# Side-chain changes in a minibinder for the RABGAP1 PID domain

A phenylalanine projects from a β-strand in the PID domain of human Rab GTPase-activating protein 1, and both helices of a 66-residue minibinder are modelled against it. The structures here are predictions, and each effect on binding is a computed judgement of the interface rather than a measurement.

Target sequence: EDSVVFSKLTYLGCASVNAPRSEVEALRMMSILRSQCQISLDVTLSVPNVSEGIVRLLDPQTNTEIANYPIYKILFCVRGHDGTPESDCFAFTESHYNAELFRIHVFRCEIQEAVSRILYSFATAFRRSAKQTPLSATAAPQTPDSDIFTFSVSLEI

Starting binder: REALRRLRRAAFRLLEEKNELMLRRAREIRARGEGGEEEAERFMRRFIELANRFLGEIMILEEEAR

Here is the predicted structure of the unmutated complex.
């Protein structure tokens, strides 16, 4: 499993959220956690490059896993807006199987420019499936349920 | 730039509406009893994976437009 590893991150904490894909709620919680965090934890973040992978939060000194979050349980990822105190932050929202509990996890990057690379890594993981192989790229897809998502979801869902 | 932000907001609002409908459907599947829990999990996983593929495409477009 190929993963991109990001160091020099600070975990600012987590909070429950009511709407797992609401940018407004996520940015509000990001602001709250960044401003009110009294205890923070230095972490390393490992982001897989496929949707079957697992995001891992690691202790930077021991490389032991603190927590993990399967990509398919992550419903949203967002960064703080430029020009705000949260411009060095990003967050993602996880769901539990029951889908009645949603938590947002907020991070601060020591290197602000890393936020874009982290978001790109999450986007790659969201988009890419390990079962899609390069050898089948020359054949037309024949799975109708998965092929209609890109355009039909914006019109049907 | 503004058009892309408007598209993102509209798309995410639609996904939230469909998420609620899919959760209701998953609860109905779970209520079927034997095997329902596993079937509901598969149903929601497929929906989440489709939504996440869409989200990933929007995230790329937004970062490229910055």
């Amino acid at each position: 499993e190929d993963s991109v590893v990001f160091s020099k991150l600070t975990y600012l904490g987590c909070a429950s959220v009511n709407a797992p894909r609401s940018e407004v709620e996520a940015l509000r919680m990001m602001s709250i956690l960044r401003s009110q965090c009294q205890i923070s934890l230095d972490v390393t973040l490992s982001v897989p490059n496929v949707s079957e992978g697992i995001v891992r939060l690691l202790d930077p000194q021991t490389n032991t896993e603190i927590a993990n979050y399967p990509i398919y349980k992550i419903l949203f990822c967002v960064r703080g807006h430029d020009g705000t105190p949260e411009s060095d932050c990003f967050a993602f929202t996880e769901s539990h199987y029951n889908a009645e509990l949603f938590r947002i996890h907020v991070f601060r990057c020591e290197i602000q420019e890393a936020v874009s690379r982290i978001l790109y890594s999450f986007a790659t993981a969201f988009r890419r499936s390990a079962k899609q192989t390069p050898l089948s790229a020359t054949a037309a897809p024949q799975t109708p349920d998965s092929d209609i998502f890109t355009f039909s979801v914006s019109l049907e869902i | 730039r503004e058009a892309l932000r408007r598209l993102r907001r509209a798309a995410f609002r639609l996904l939230e509406e469909k998420n609620e409908l899919m959760l209701r459907r998953a609860r109905e599947i779970r209520a079927r009893g034997e095997g329902g829990e596993e079937e509901a999990e598969r149903f929601m996983r497929r929906f989440i994976e489709l939504a996440n593929r869409f989200l990933g495409e929007i995230m790329i477009l937004e970062e490229e437009a910055r």

This phenylalanine is target F76. Every change is made in the binder, and each mutant is built on and compared with the running best, initially the starting design.

(1) The first mutant combines F12→V, K18→L and G56→E. F12 rests on target F76, while K18 grazes the target's C-terminus and G56 its A123, F126 and R127. The combination weakens predicted binding and is dropped. No reliable pose emerges, so neither the lost ring nor crowding at position 56 can be singled out.

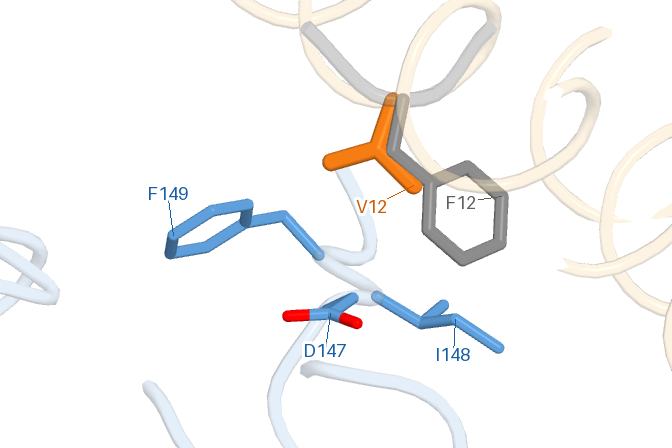
F12→V, with the old binder overlaid on the new pose, showing the old side chain in gray, the new in orange and target D147, I148 and F149 in blue. Throughout, dashed lines are the polar contacts of just the one model drawn; only those that persist from model to model count as bonds in the text.

(2) L50→Y changes a residue with no stable target contact, and M59→L one that lies against target C77, L119, A123 and F126. Following both, the complex shows essentially unchanged predicted binding, and the starting design stays. The pose is too uncertain to show whether leucine reproduces the methionine's packing.

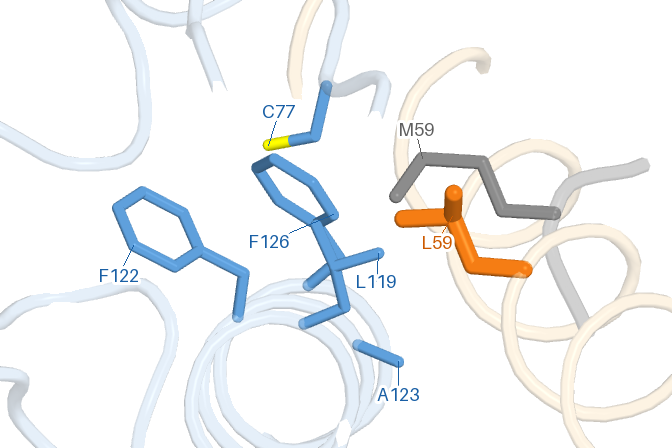
M59→L among target C77, L119, F122, A123 and F126.

(3) Here R66→E is examined, at the binder's last residue, which forms a salt bridge with target D82 and lies against the like-charged R79. Predicted binding is diminished, and arginine is retained. Repulsion from D82 may outweigh attraction to R79, though no dependable pose supports this.

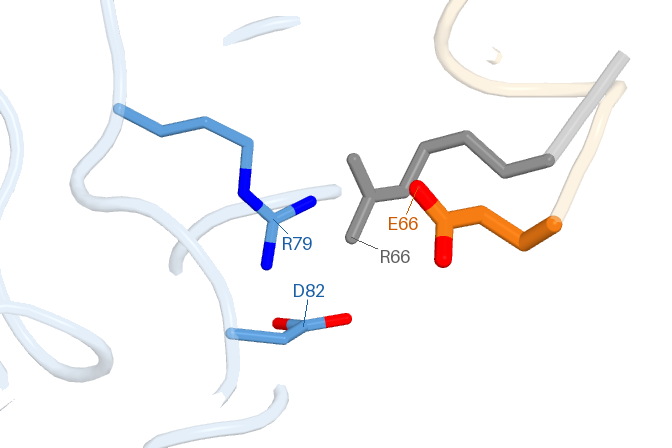
R66→E beside target R79 and D82.

(4) E16→N alters a first-helix residue that only brushes target A19 and S22. After it, the binder is predicted to bind far tighter, and becomes the running best. The pose shifts, and N16 settles against target P20 and R21, hydrogen-bonding to the arginine's backbone and side chain. A short amide that both donates and accepts hydrogen bonds seems well matched to this loop.

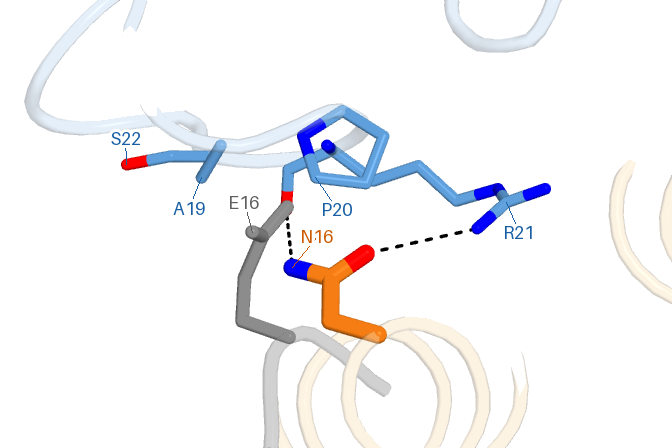
E16→N at target A19, P20, R21 and S22.

(5) R53→Y and I60→Y fall in the second helix, where R53 skims target F126, R127 and S129, and I60 sits against Y120, A123 and R127. The pair weakens modelled binding and is discarded. Y53 meets target R127 and P134, Y60 lacks the A123 contact, and in the shifted pose binder N16 loses a hydrogen bond to target R21. Either ring might be displacing the binder.

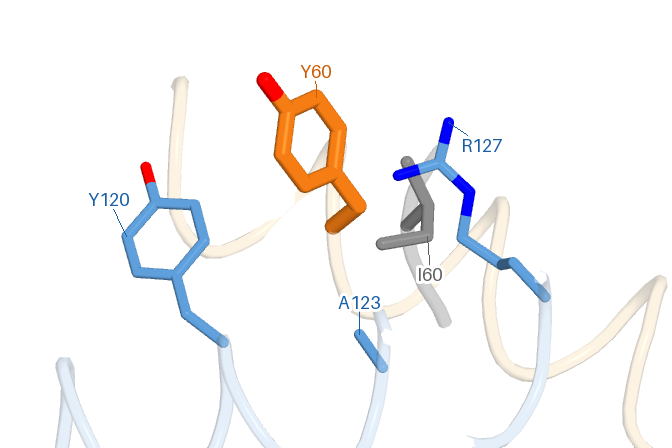
I60→Y with target Y120, A123 and R127.

(6) F12→D replaces a ring lying on target R21 and F76, and L50→E a leucine just reaching target S146. Following these changes, the complex shows improved predicted binding, and both are carried forward. D12 keeps the same two neighbours, while E50 lies along target F149 and F151. Binder R8 trades its salt bridge with target E23 for a hydrogen bond to the C77 backbone. An acid near R21 is plausibly favorable, but this mutant does not separate the two changes.

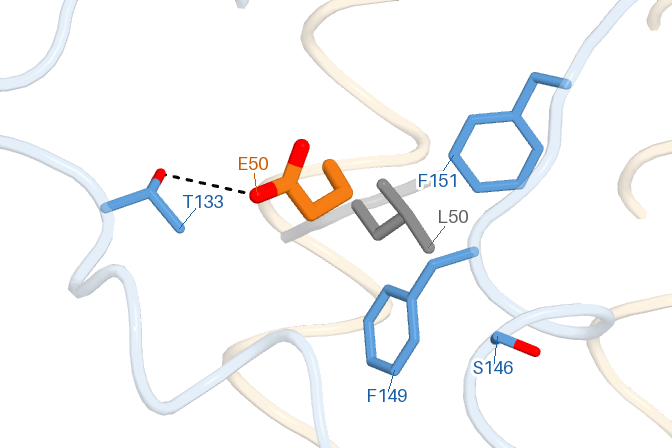
L50→E with target T133, S146, F149 and F151.

(7) Next N16→W is examined, replacing the amide that touches target P20 and hydrogen-bonds to R21. Computed binding is greatly diminished, so asparagine stays. Tryptophan touches target A19 and P20 but makes neither hydrogen bond, and the backbone bond from binder L15 to R21 also goes. Added bulk apparently cannot replace these polar interactions.

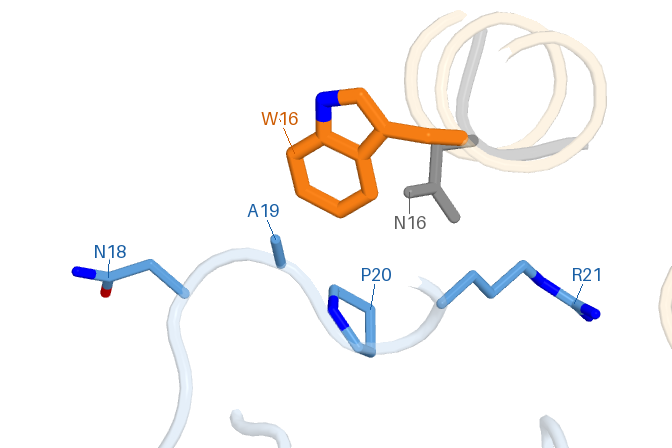
N16→W at target N18, A19, P20 and R21.

(8) This mutant carries D12→F, L15→F and F54→H. On the target, D12 contacts R21 and F76, L15 contacts R21 and F151, and F54 contacts F151 and V153. Afterwards the binder is expected to bind slightly more loosely, and none is kept. F12 retains both neighbours, F15 gains V153 as H54 loses it, and binder R8 releases the target's C77 backbone. Gains and losses may nearly cancel.

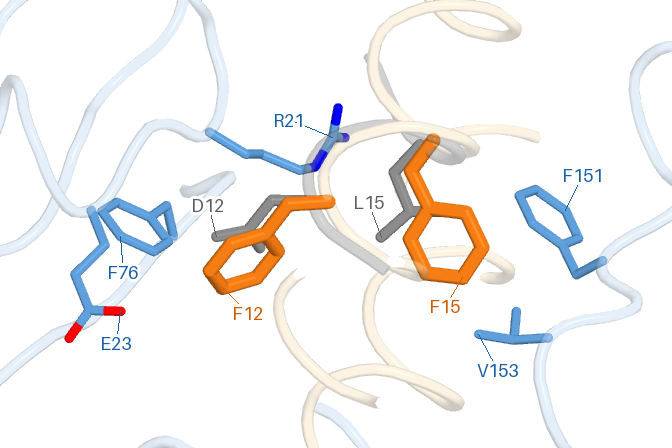
L15→F and D12→F with target R21, E23, F76, F151 and V153.

(9) R53→A, which truncates a side chain leaning on target R127, has no appreciable effect on predicted binding, and the running best stands. Alanine touches target A130 instead, suggesting that the long, charged side chain is dispensable.

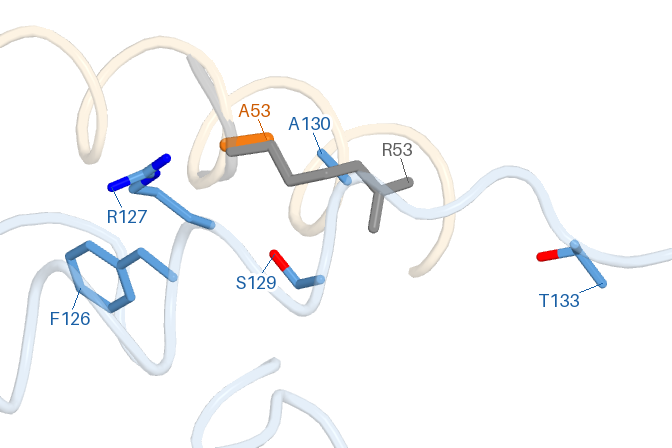
R53→A near target F126, R127, S129, A130 and T133.

(10) D12→F alone restores the original ring in place of the aspartate against target R21 and F76. Following it, the complex shows impaired computed binding, and aspartate remains. The ring keeps only F76, and binder R8 and L15 lose their hydrogen bonds to target C77 and R21. Aspartate is thus preferred in this background, perhaps because it helps hold the R21 loop against the first helix.

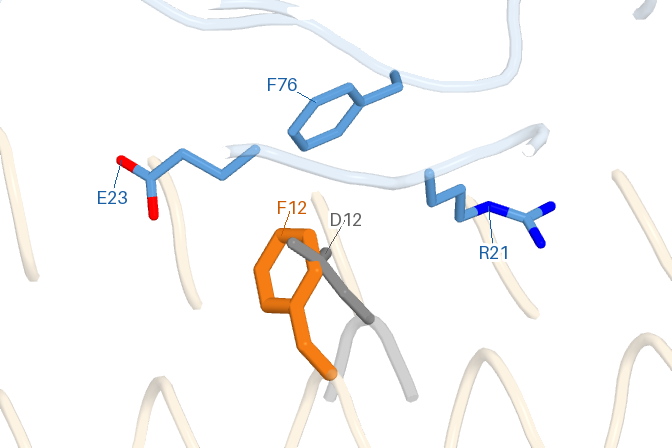
D12→F with target R21, E23 and F76.

(11) Here N19→Y is examined, at a first-helix position in faint contact with target P20, R21, L75, A99 and F102. Predicted binding is reduced, and the change is set aside. Tyrosine fits against P20, L75 and F102 and hydrogen-bonds to target S95, but the pose moves and binder L7, L14 and L15 each lose an interaction. Accommodating the large ring seems to cost more than it returns.

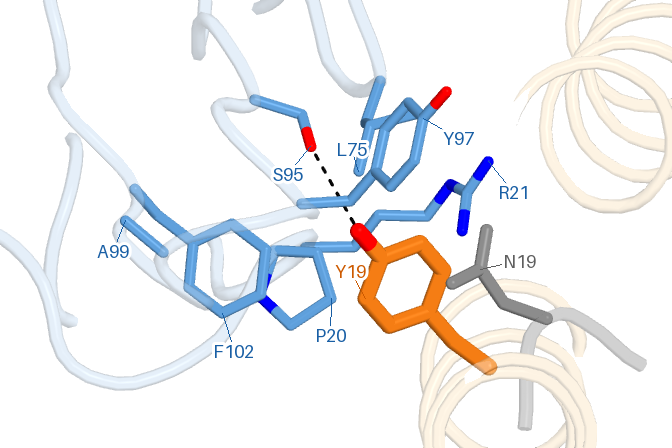
N19→Y among target P20, R21, L75, S95, Y97, A99 and F102.

(12) M59→V shortens the residue nestled among target C77, L119, F122, A123 and F126. After it, the binder is predicted to bind far more loosely, and methionine is kept. Valine reaches only L119 and A123. The patch probably needs a longer hydrophobic side chain, consistent with the apparent tolerance of leucine in mutant 2.

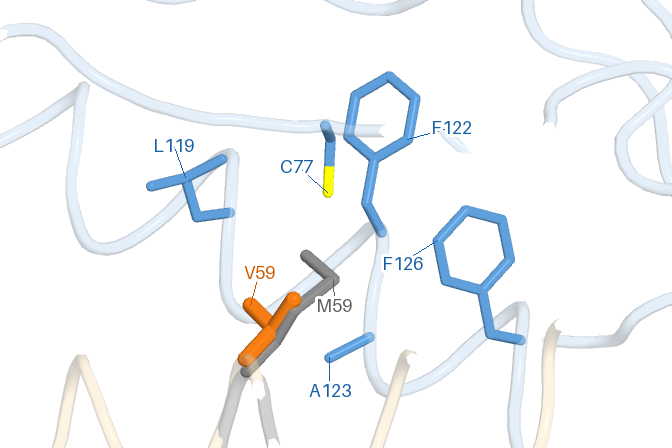
M59→V among target C77, L119, F122, A123 and F126.

(13) R9→E, N19→H and R53→A come together. R9 grazes target E23, N19 lightly touches the group around target R21 and F102, and R53 leans on target R127. The set improves predicted binding and becomes the running best. H19 hydrogen-bonds to target R21 and the A99 backbone and rests on F102, whereas E9 and A53 make little or no contact. Histidine, smaller than tyrosine, may help by bridging two target loops. R53→A was neutral alone, but a contribution from R9→E cannot be excluded.

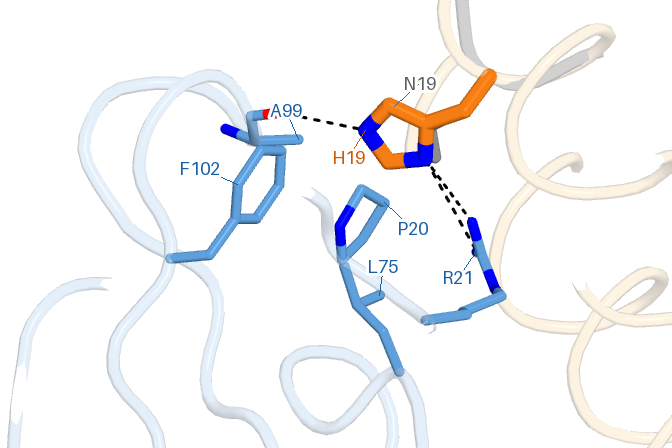
N19→H among target P20, R21, L75, A99 and F102.

(14) L15→F, A53→Y and F54→H are combined. L15 engages target R21 and F151, A53 brushes F126 and R127, and F54 lies on F151. Following these changes, the complex shows about the same predicted binding, and they are not adopted. F15 touches target P20 and R21, Y53 meets R127 and H54 keeps F151, while binder N16 and H19 each lose a hydrogen bond to R21. New packing may offset the lost bonds.

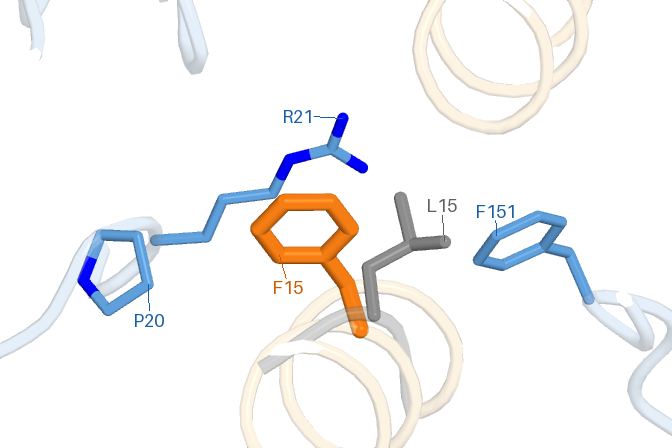
L15→F with target P20, R21 and F151.

The overall best is mutant 13, carrying R9→E, F12→D, E16→N, N19→H, L50→E and R53→A. Its interface is confidently modelled, and it is predicted to bind far better than the starting design.

Final binder: REALRRLREAADRLLNEKHELMLRRAREIRARGEGGEEEAERFMRRFIEEANAFLGEIMILEEEAR

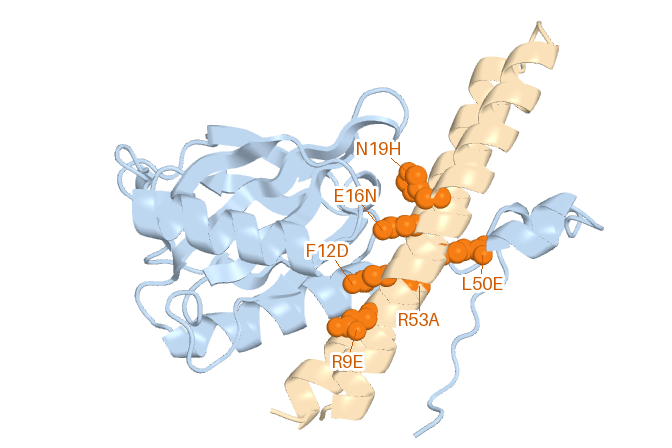
The final complex, with the target pale blue, the binder pale orange and side chains that differ from the start as orange spheres.

The predictions favor compact polar side chains around target R21: asparagine at binder position 16 above all, aspartate at 12 and, less certainly, histidine at 19. On the second helix they favor a long hydrophobic residue such as methionine at 59, reaching target C77, F122 and F126. Binder L14, L15, F47, E50 and F54 surround target F151, though their individual contributions are unresolved, and position 53 needs no more than alanine. The predictions disfavor phenylalanine at 12, tryptophan at 16, tyrosine at 19, paired tyrosines at 53 and 60, valine at 59, and glutamate in place of the terminal arginine.